How does a binder grip a surface where greasy patches sit among charged side chains? It has to cover the nonpolar parts closely without stripping water from polar groups and leaving them unpartnered. That is the problem a nanobody faces at this site, mostly helix with a little loop, on a bacterial winged helix DNA-binding domain-containing protein. All structures and binding changes here are computational predictions, not observations.

Target: MARELEQTARELQRLDQLLQHRARLGICVLLAGVDRMSFSRLKELLRLTDGNLGAQLRKLEDAGYLSVHKAFIERRPVSWYALTEQGTHALGVHLAGMEMLVKSVERGARGGDG

Starting nanobody: QVQLQESGGGLVQAGGSLRLSCAASGQTSSILSMGWFRQAPGKEREFVALITWITGATYYADSVQGRFTISRDNAETTVYLQMNSLKPEDTAVYYCAARARGAFSVRSLYQYWGQGTQVTVSS

Computed backbone of the complex, before any changes:
């Protein structure tokens, strides 16, 4: 009992504070499955305002989790975002921490059922 | 589907070097990044190194920074881990892992894993 609660507390402390924010986690998860994604596509998928999305992308960029490449499509500027190597690692650690928390709940539920 | 096969493990004295290889086969054009993890007996699997396929950029765990180098061979879709200045605490089973394009379907970031190769560093 006490040892299991202490383990759960340690797993909570291992979660990435930057990625606990719903929008920032969403951005990184969407980027994890592709080479890159445009600002417009991220906005569409996450249903955020320009300002909110821009602010969250800036926080992730400042932390080194993503990079931006500015290009043109049909002579219009487009910002492309991709996970960096640091962002890829940070997301992996965060998701592993979330998995451990889910297992703690599942273990409690099975013990309650059985 | 991507298959990963590690090789190059073995027994080496402290201070020595080993080079691990991980050959990828199958739908390898889908790979976004590859990495190495290790697991010592009774311990959790831990991150060692990764390489991003698009840029070739690398990232290392603090415990191996400066001693280990991850690299790739695009022609054969093979990733290497050069391990120098080995220490007894580097003793573990080393696993190759790959992250691929597509729907995120696993609980961790990496969808594909090799069988592992044993590295033993004697004092």
């Amino acid at each position: 009992m006490a040892r299991e609660l202490e383990q759960t507390a340690r797993e909570l402390q291992r979660l990435d504070q930057l990625l606990q924010h719903r929008a920032r986690l969403g951005i990184c998860v969407l980027l994890a499955g592709v080479d890159r994604m445009s600002f417009s596509r991220l906005k569409e998928l996450l249903r955020l305002t320009d300002g909110n999305l821009g602010a969250q992308l800036r926080k992730l960029e400042d932390a080194g989790y993503l990079s931006v490449h500015k290009a043109f499509i049909e002579r219009r500027p487009v910002s492309w975002y991709a996970l960096t190597e640091q962002g890829t690692h940070a997301l992996g650690v965060h998701l592993a921490g979330m998995e451990m928390l889910v297992k703690s709940v599942e273990r409690g539920a099975r013990g309650g059922d059985g | 589907q991507v298959q990963l096969q590690e090789s190059g493990g073995g027994l080496v004295q402290a201070g020595g070097s080993l080079r691990l290889s991980c050959a990828a086969s199958g739908q390898t054009s889908s790979i976004l990044s590859m990495g190495w993890f290790r697991q010592a007996p009774g311990k959790e699997r831990e991150f060692v190194a990764l390489i991003t396929w698009i840029t070739g950029a690398t990232y290392y765990a603090d415990s191996v920074q400066g001693r280990f180098t991850i690299s790739r061979d695009n022609a054969e879709t093979t990733v290497y881990l050069q391990m120098n200045s080995l220490k007894p605490e580097d003793t573990a089973v080393y696993y190759c892992a790959a992250r691929a394009r597509g729907a995120f379907s696993v609980r961790s970031l990496y969808q594909y894993w090799g069988q592992g190769t044993q590295v033993t560093v004697s004092s």

Numbering is sequential along each chain and follows no antibody scheme. Every mutation is made in the binder, on the incumbent, meaning the best design so far.

## Trial 1: position 58

Q: True or false: T to A at position 58 costs the binder some binding.

A: False; predicted binding is retained. Either side chain at this CDR2 position only grazes target E85, so the hydroxyl seems dispensable. The incumbent stays.

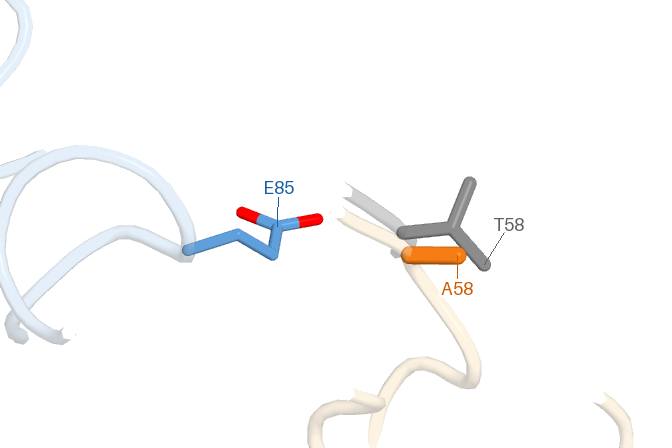
T to A at position 58 beside target E85, with the old side chain gray, the new one orange and target residues blue. Here and below, any dashes link polar atoms that lie close in one sampled model; a bond that most other predictions lack is treated as absent in the text.

## Trial 2: position 57

Q: How does A to S at position 57 rate?

A: Neutral, most likely, by prediction. This CDR2 residue rests against target E85 either way, and the added hydroxyl makes no hydrogen bond to it. Binder R99 gains contact with target T88, but the incumbent stays.

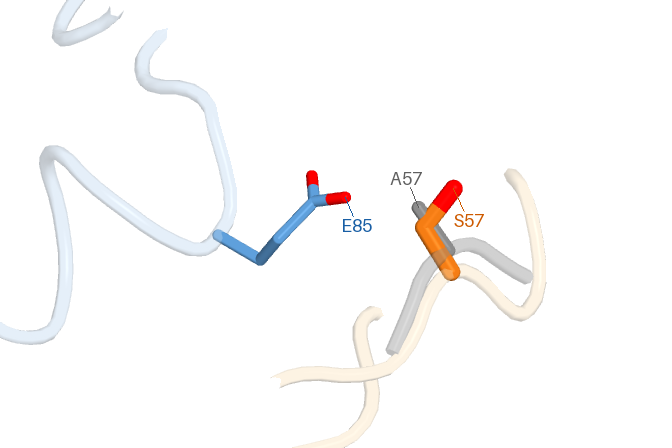
A to S at position 57, with target E85.

## Trial 3: positions 32 and 54

Q: Does L to I at position 32, with I to K at position 54, make binding worse?

A: Yes, far worse in the model. Binder L32 in CDR1 lies along target G33, V34 and D35, while I54 in CDR2 touches D35. The variant cannot be placed reliably, so neither mutation can be singled out. Both are dropped.

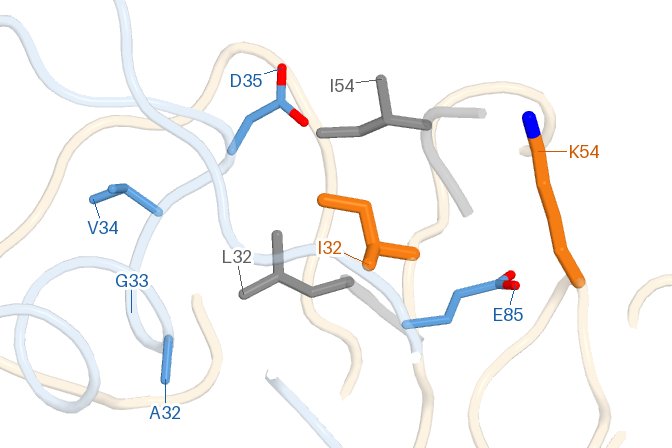
L to I at position 32 and I to K at position 54, with target G33, V34 and D35.

## Trial 4: positions 57 and 109

Q: Should A to S at position 57, with L to F at position 109, be avoided?

A: No, the pair boosts predicted binding and makes the new incumbent. In CDR3, L109 covers target T88 and G92; F109 also reaches L91 and L95, and binder V106 gains target L95 and E99. Since the serine alone is neutral, the ring probably deserves the credit, filling the space that glycine leaves on the helix.

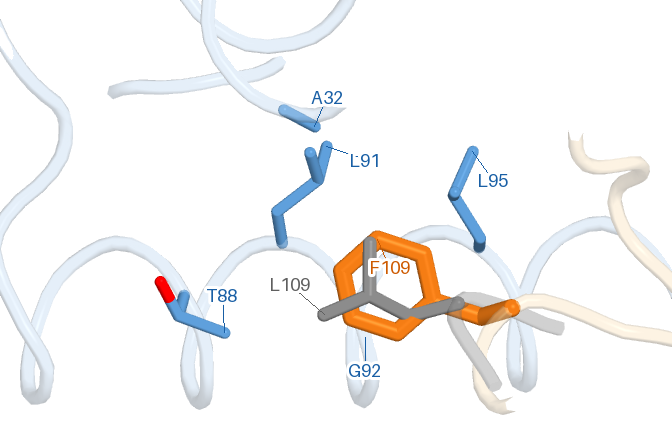
L to F at position 109, with target T88, L91, G92 and L95.

## Trial 5: position 54

Q: What is expected of I to K at position 54 alone?

A: Probably much diminished binding, so the incumbent stays. Lysine might seem to suit target D35, but it forms no salt bridge and only brushes the residue that isoleucine rests on. Binder V106 also loses target L95 and E99. In this background, the lost packing may be what matters.

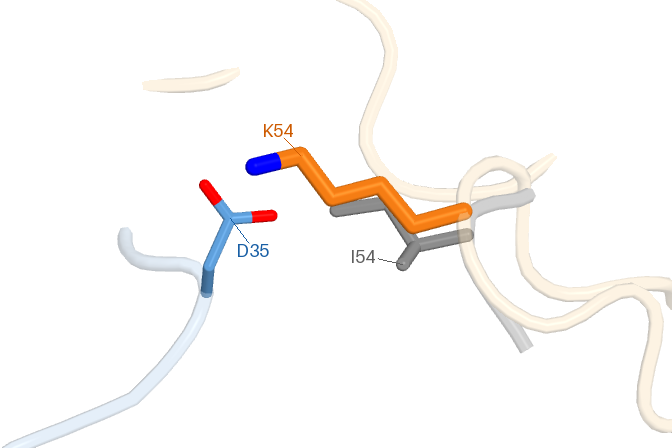
I to K at position 54, with target D35.

## Trial 6: positions 59 and 107

Q: What is the net effect of Y to K at position 59 with R to P at position 107?

A: A large predicted loss, and both are discarded. Binder Y59 in CDR2 spans target E85, Q86 and H89, and R107 in CDR3 forms a salt bridge with target E99. The variant has no dependable placement; losing the ring, losing the charge or stiffening the loop could each contribute.

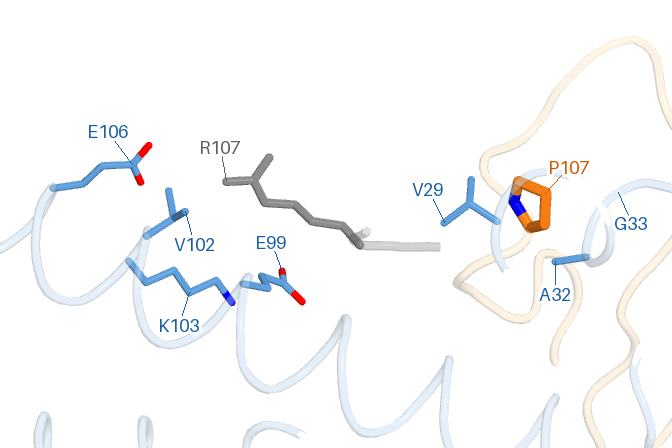
R to P at position 107, overlaid on the earlier pose, with target E99 and K103.

## Trial 7: positions 32 and 110

Q: True or false: L to H at position 32, with Y to T at position 110, costs binding.

A: True, much predicted binding is lost, and the incumbent stays. Polar histidine may fit the target's G33–D35 stretch poorly. Binder Y110 in CDR3 only skims target T88 but could support its own loop. Without a trustworthy pose, both ideas remain guesses.

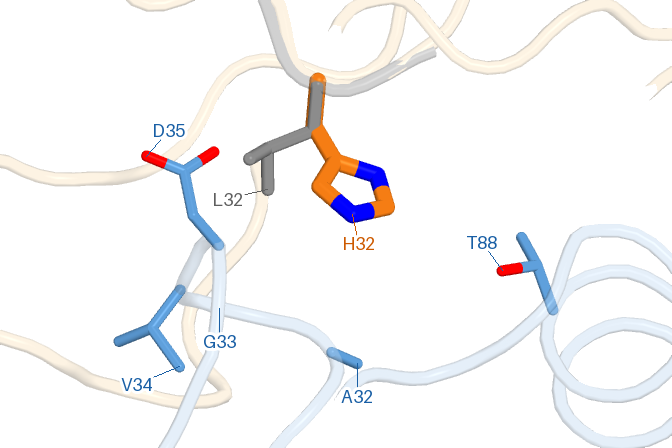
L to H at position 32, overlaid on the earlier pose, with target G33, V34 and D35.

## Trial 8: positions 104 and 110

Q: How does F to Y at position 104, with Y to F at position 110, rate?

A: Very harmful, the model suggests, so neither is kept. Binder F104 in CDR3 sits on nonpolar target V29 and A32, where a hydroxyl might lack a partner. The hydroxyl removed from Y110 could matter instead; the variant's placement is too uncertain to tell.

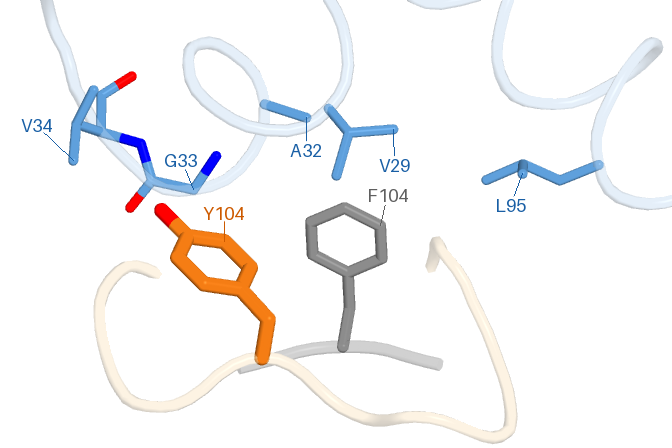
F to Y at position 104, overlaid on the earlier pose, with target V29 and A32.

## Trial 9: position 52

Q: Will the variant with T to N at position 52 bind worse?

A: No, it is predicted to bind far better and becomes the incumbent. In CDR2, threonine hardly reaches target E85, whereas asparagine settles against it and forms a hydrogen bond. The longer amide apparently puts a donor within reach of this acidic residue.

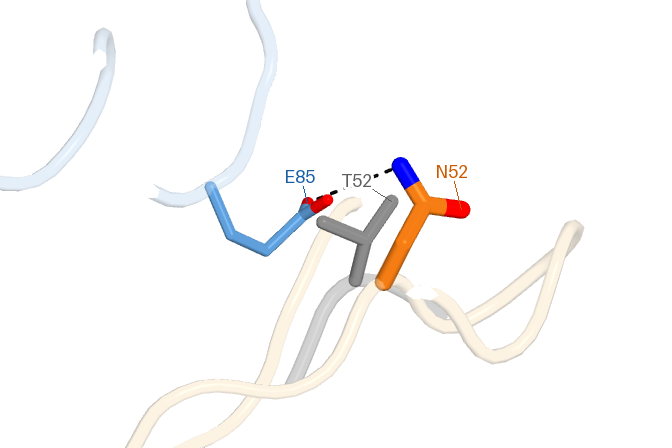
T to N at position 52, with target E85.

## Trial 10: position 104

Q: Should F to I at position 104 be avoided?

A: Not necessarily; it is computed to be neutral. Isoleucine keeps target A32 and gives up V29, suggesting that a smaller nonpolar side chain suffices. The incumbent keeps F104.

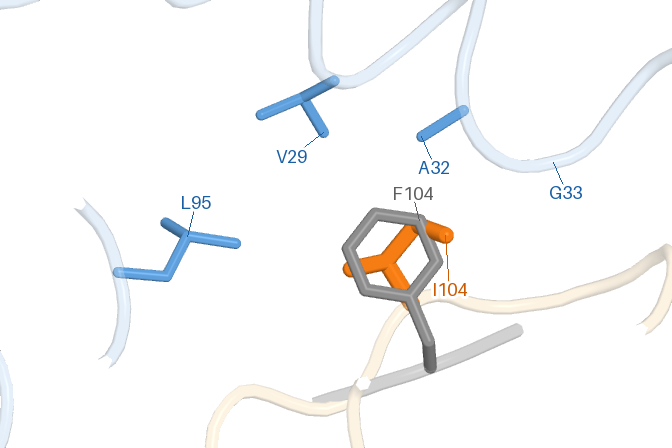
F to I at position 104, with target V29 and A32.

## Trial 11: positions 52 and 99

Q: What is expected of N to R at position 52 with R to Y at position 99?

A: Probably much weaker binding, and both are dropped. They replace binder N52, hydrogen-bonded to target E85, and CDR3's R99, hydrogen-bonded to target T88 and the A32 backbone. No reliable pose emerges, and either loss could be responsible.

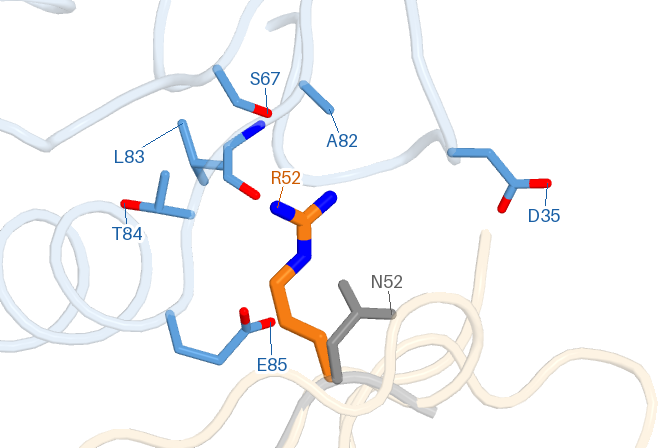
N to R at position 52, overlaid on the earlier pose, with target E85 and its neighbors.

## Trial 12: positions 32 and 109

Q: What is the net effect of L to I at position 32 with F to L at position 109?

A: A large loss in modelled binding; the incumbent stays. Binder I32 keeps target V34 but loses G33 and D35. Binder L109 falls short of target L95, and V106 loses L95 and E99. This fits a role for the ring, though both mutations thin the interface.

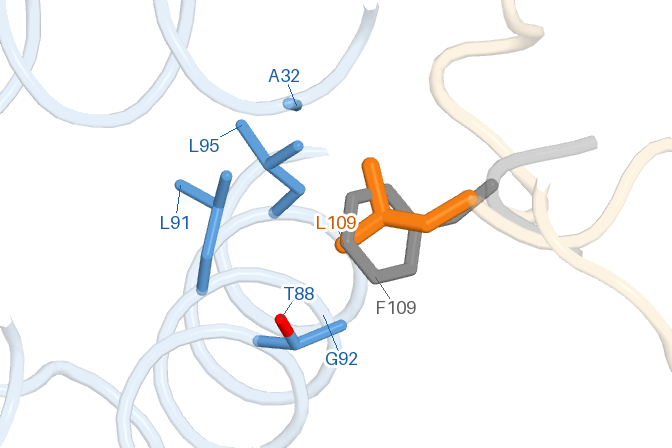
F to L at position 109, with target T88, L91, G92 and L95.

## Trial 13: positions 33 and 54

Q: True or false: S to Q at position 33, with I to K at position 54, costs binding.

A: False; predicted binding improves, and both enter the incumbent. Binder Q33 in CDR1, like serine, only grazes target E85 and T88, and K54 merely brushes D35. Binder R99 gains packing with target A32 but loses its hydrogen bond to T88. These contacts do not explain the gain. Unlike in trial 5, though, I54 has no stable target contact to lose, which may make lysine tolerable.

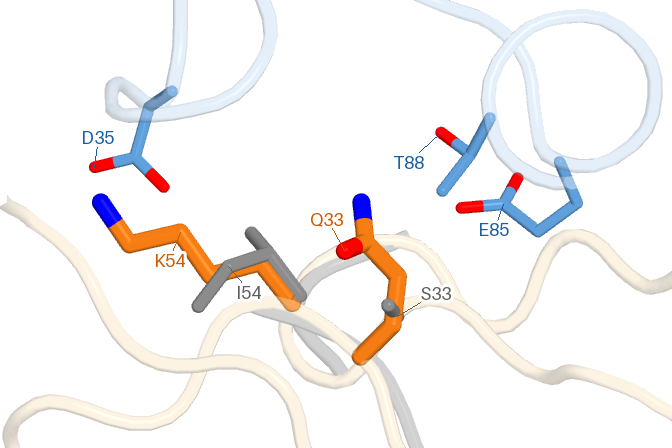
S to Q at position 33 and I to K at position 54, with target D35, E85 and T88.

## Trial 14: positions 32 and 107

Q: How does L to I at position 32, with R to K at position 107, rate?

A: Most likely neutral in the model, so neither is adopted. Binder I32 again holds only target V34. K107 loses the salt bridge to target E99 and remains near the like-charged target K103. New hydrogen bonds from binder Q33 to target E85 and T88 may compensate.

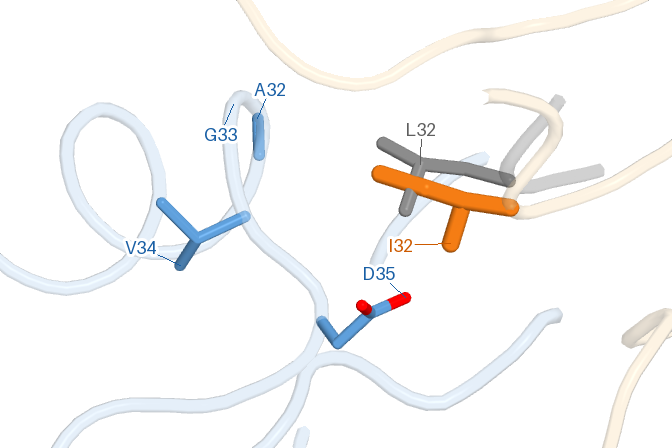
L to I at position 32, with target G33, V34 and D35.

## Trial 15: positions 32 and 109

Q: Does L to Y at position 32, with F to W at position 109, make binding worse?

A: Yes, predicted binding is far worse, and the incumbent stays. W109 keeps phenylalanine's contacts and adds a hydrogen bond to the target T88 backbone. However, Y32 leaves the target's G33–D35 stretch, and binder R99 loses target A32. Either larger ring might disturb the fit.

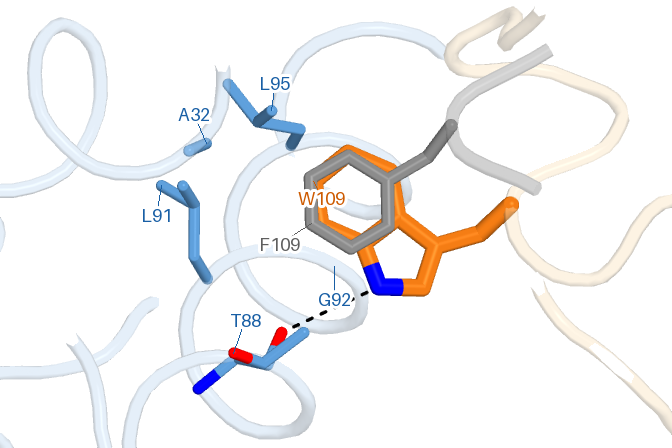
F to W at position 109, with target T88, L91, G92 and L95.

## Trial 16: position 58

Q: Should T to A at position 58 be avoided in this incumbent?

A: Not necessarily; the prediction is neutral. Both residues still only skim target E85, so there seems little to gain or lose. T58 stays.

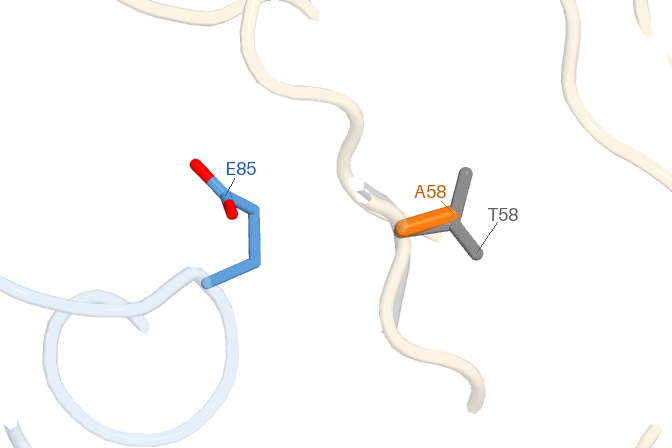
T to A at position 58, with target E85.

## Trial 17: position 99

Q: What is expected of R to Q at position 99?

A: Probably diminished binding, so R99 stays. Arginine hydrogen-bonds to the target A32 backbone and lies against A32 and T88. Glutamine, shorter and uncharged, only grazes T88. New contacts from binder Q33 and N52 apparently cannot make up for that.

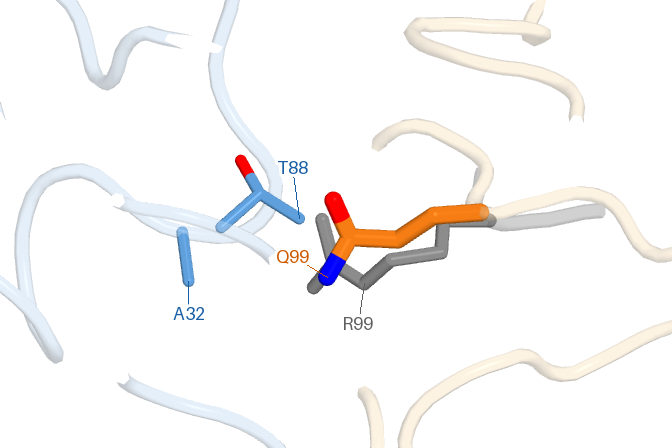
R to Q at position 99, with target A32 and T88.

## Trial 18: position 57

Q: What is the net effect of S to K at position 57?

A: None is predicted, and S57 stays. Lysine, like serine, makes only glancing contact with target E85. A nearby opposite charge seems to add little without a salt bridge.

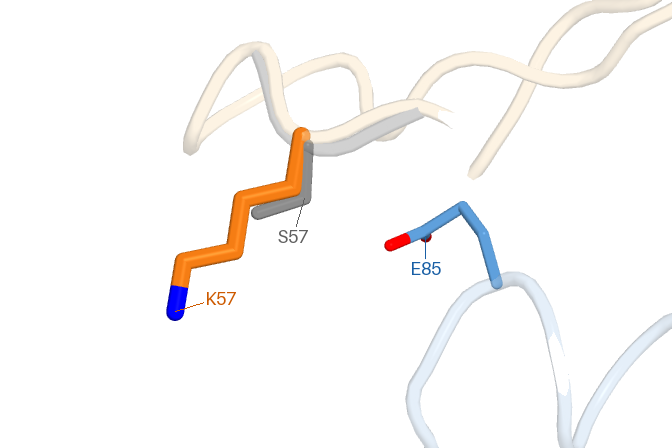
S to K at position 57, with target E85.

## What this target wants

The best design comes from trial 13 and is predicted to bind far better than the start, with a confidently modelled interface. It carries S to Q at position 33, T to N at position 52, I to K at position 54, A to S at position 57 and L to F at position 109.

Final nanobody: QVQLQESGGGLVQAGGSLRLSCAASGQTSSILQMGWFRQAPGKEREFVALINWKTGSTYYADSVQGRFTISRDNAETTVYLQMNSLKPEDTAVYYCAARARGAFSVRSFYQYWGQGTQVTVSS

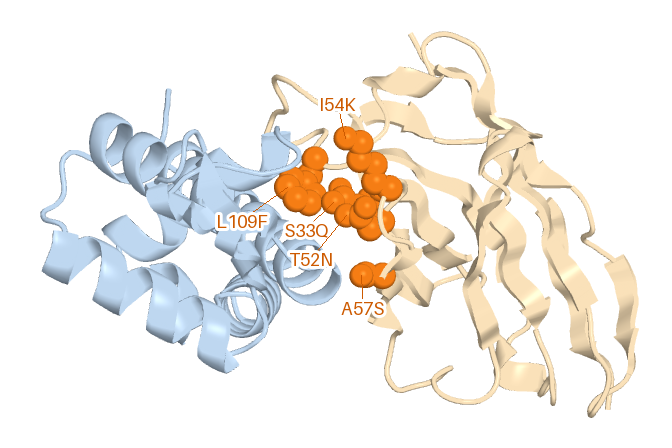
The final complex, with the target pale blue, the binder pale orange and side chains that differ from the start as orange spheres.

The predictions favor phenylalanine at binder position 109, over target G92, L91 and L95, and well-placed hydrogen-bond donors: N52 for target E85 and the long R99 for the target A32 backbone. They also support keeping L32 along target G33–D35 and a nonpolar residue at 104. Binder Y59 covers target E85, Q86 and H89, while binder E44, R101 and R107 pair with target R14, D35 and E99, although none is tested alone. Positions 57 and 58 tolerate the changes tried.

The predictions argue against glutamine at 99, and against counting on lysine simply because an acid is near: K54 hurts alone in an earlier background, yet is part of a later gain with Q33. Rings at 32, proline at 107 and changes at 110 appear only in pairs that fare badly, so they call for caution without taking individual blame.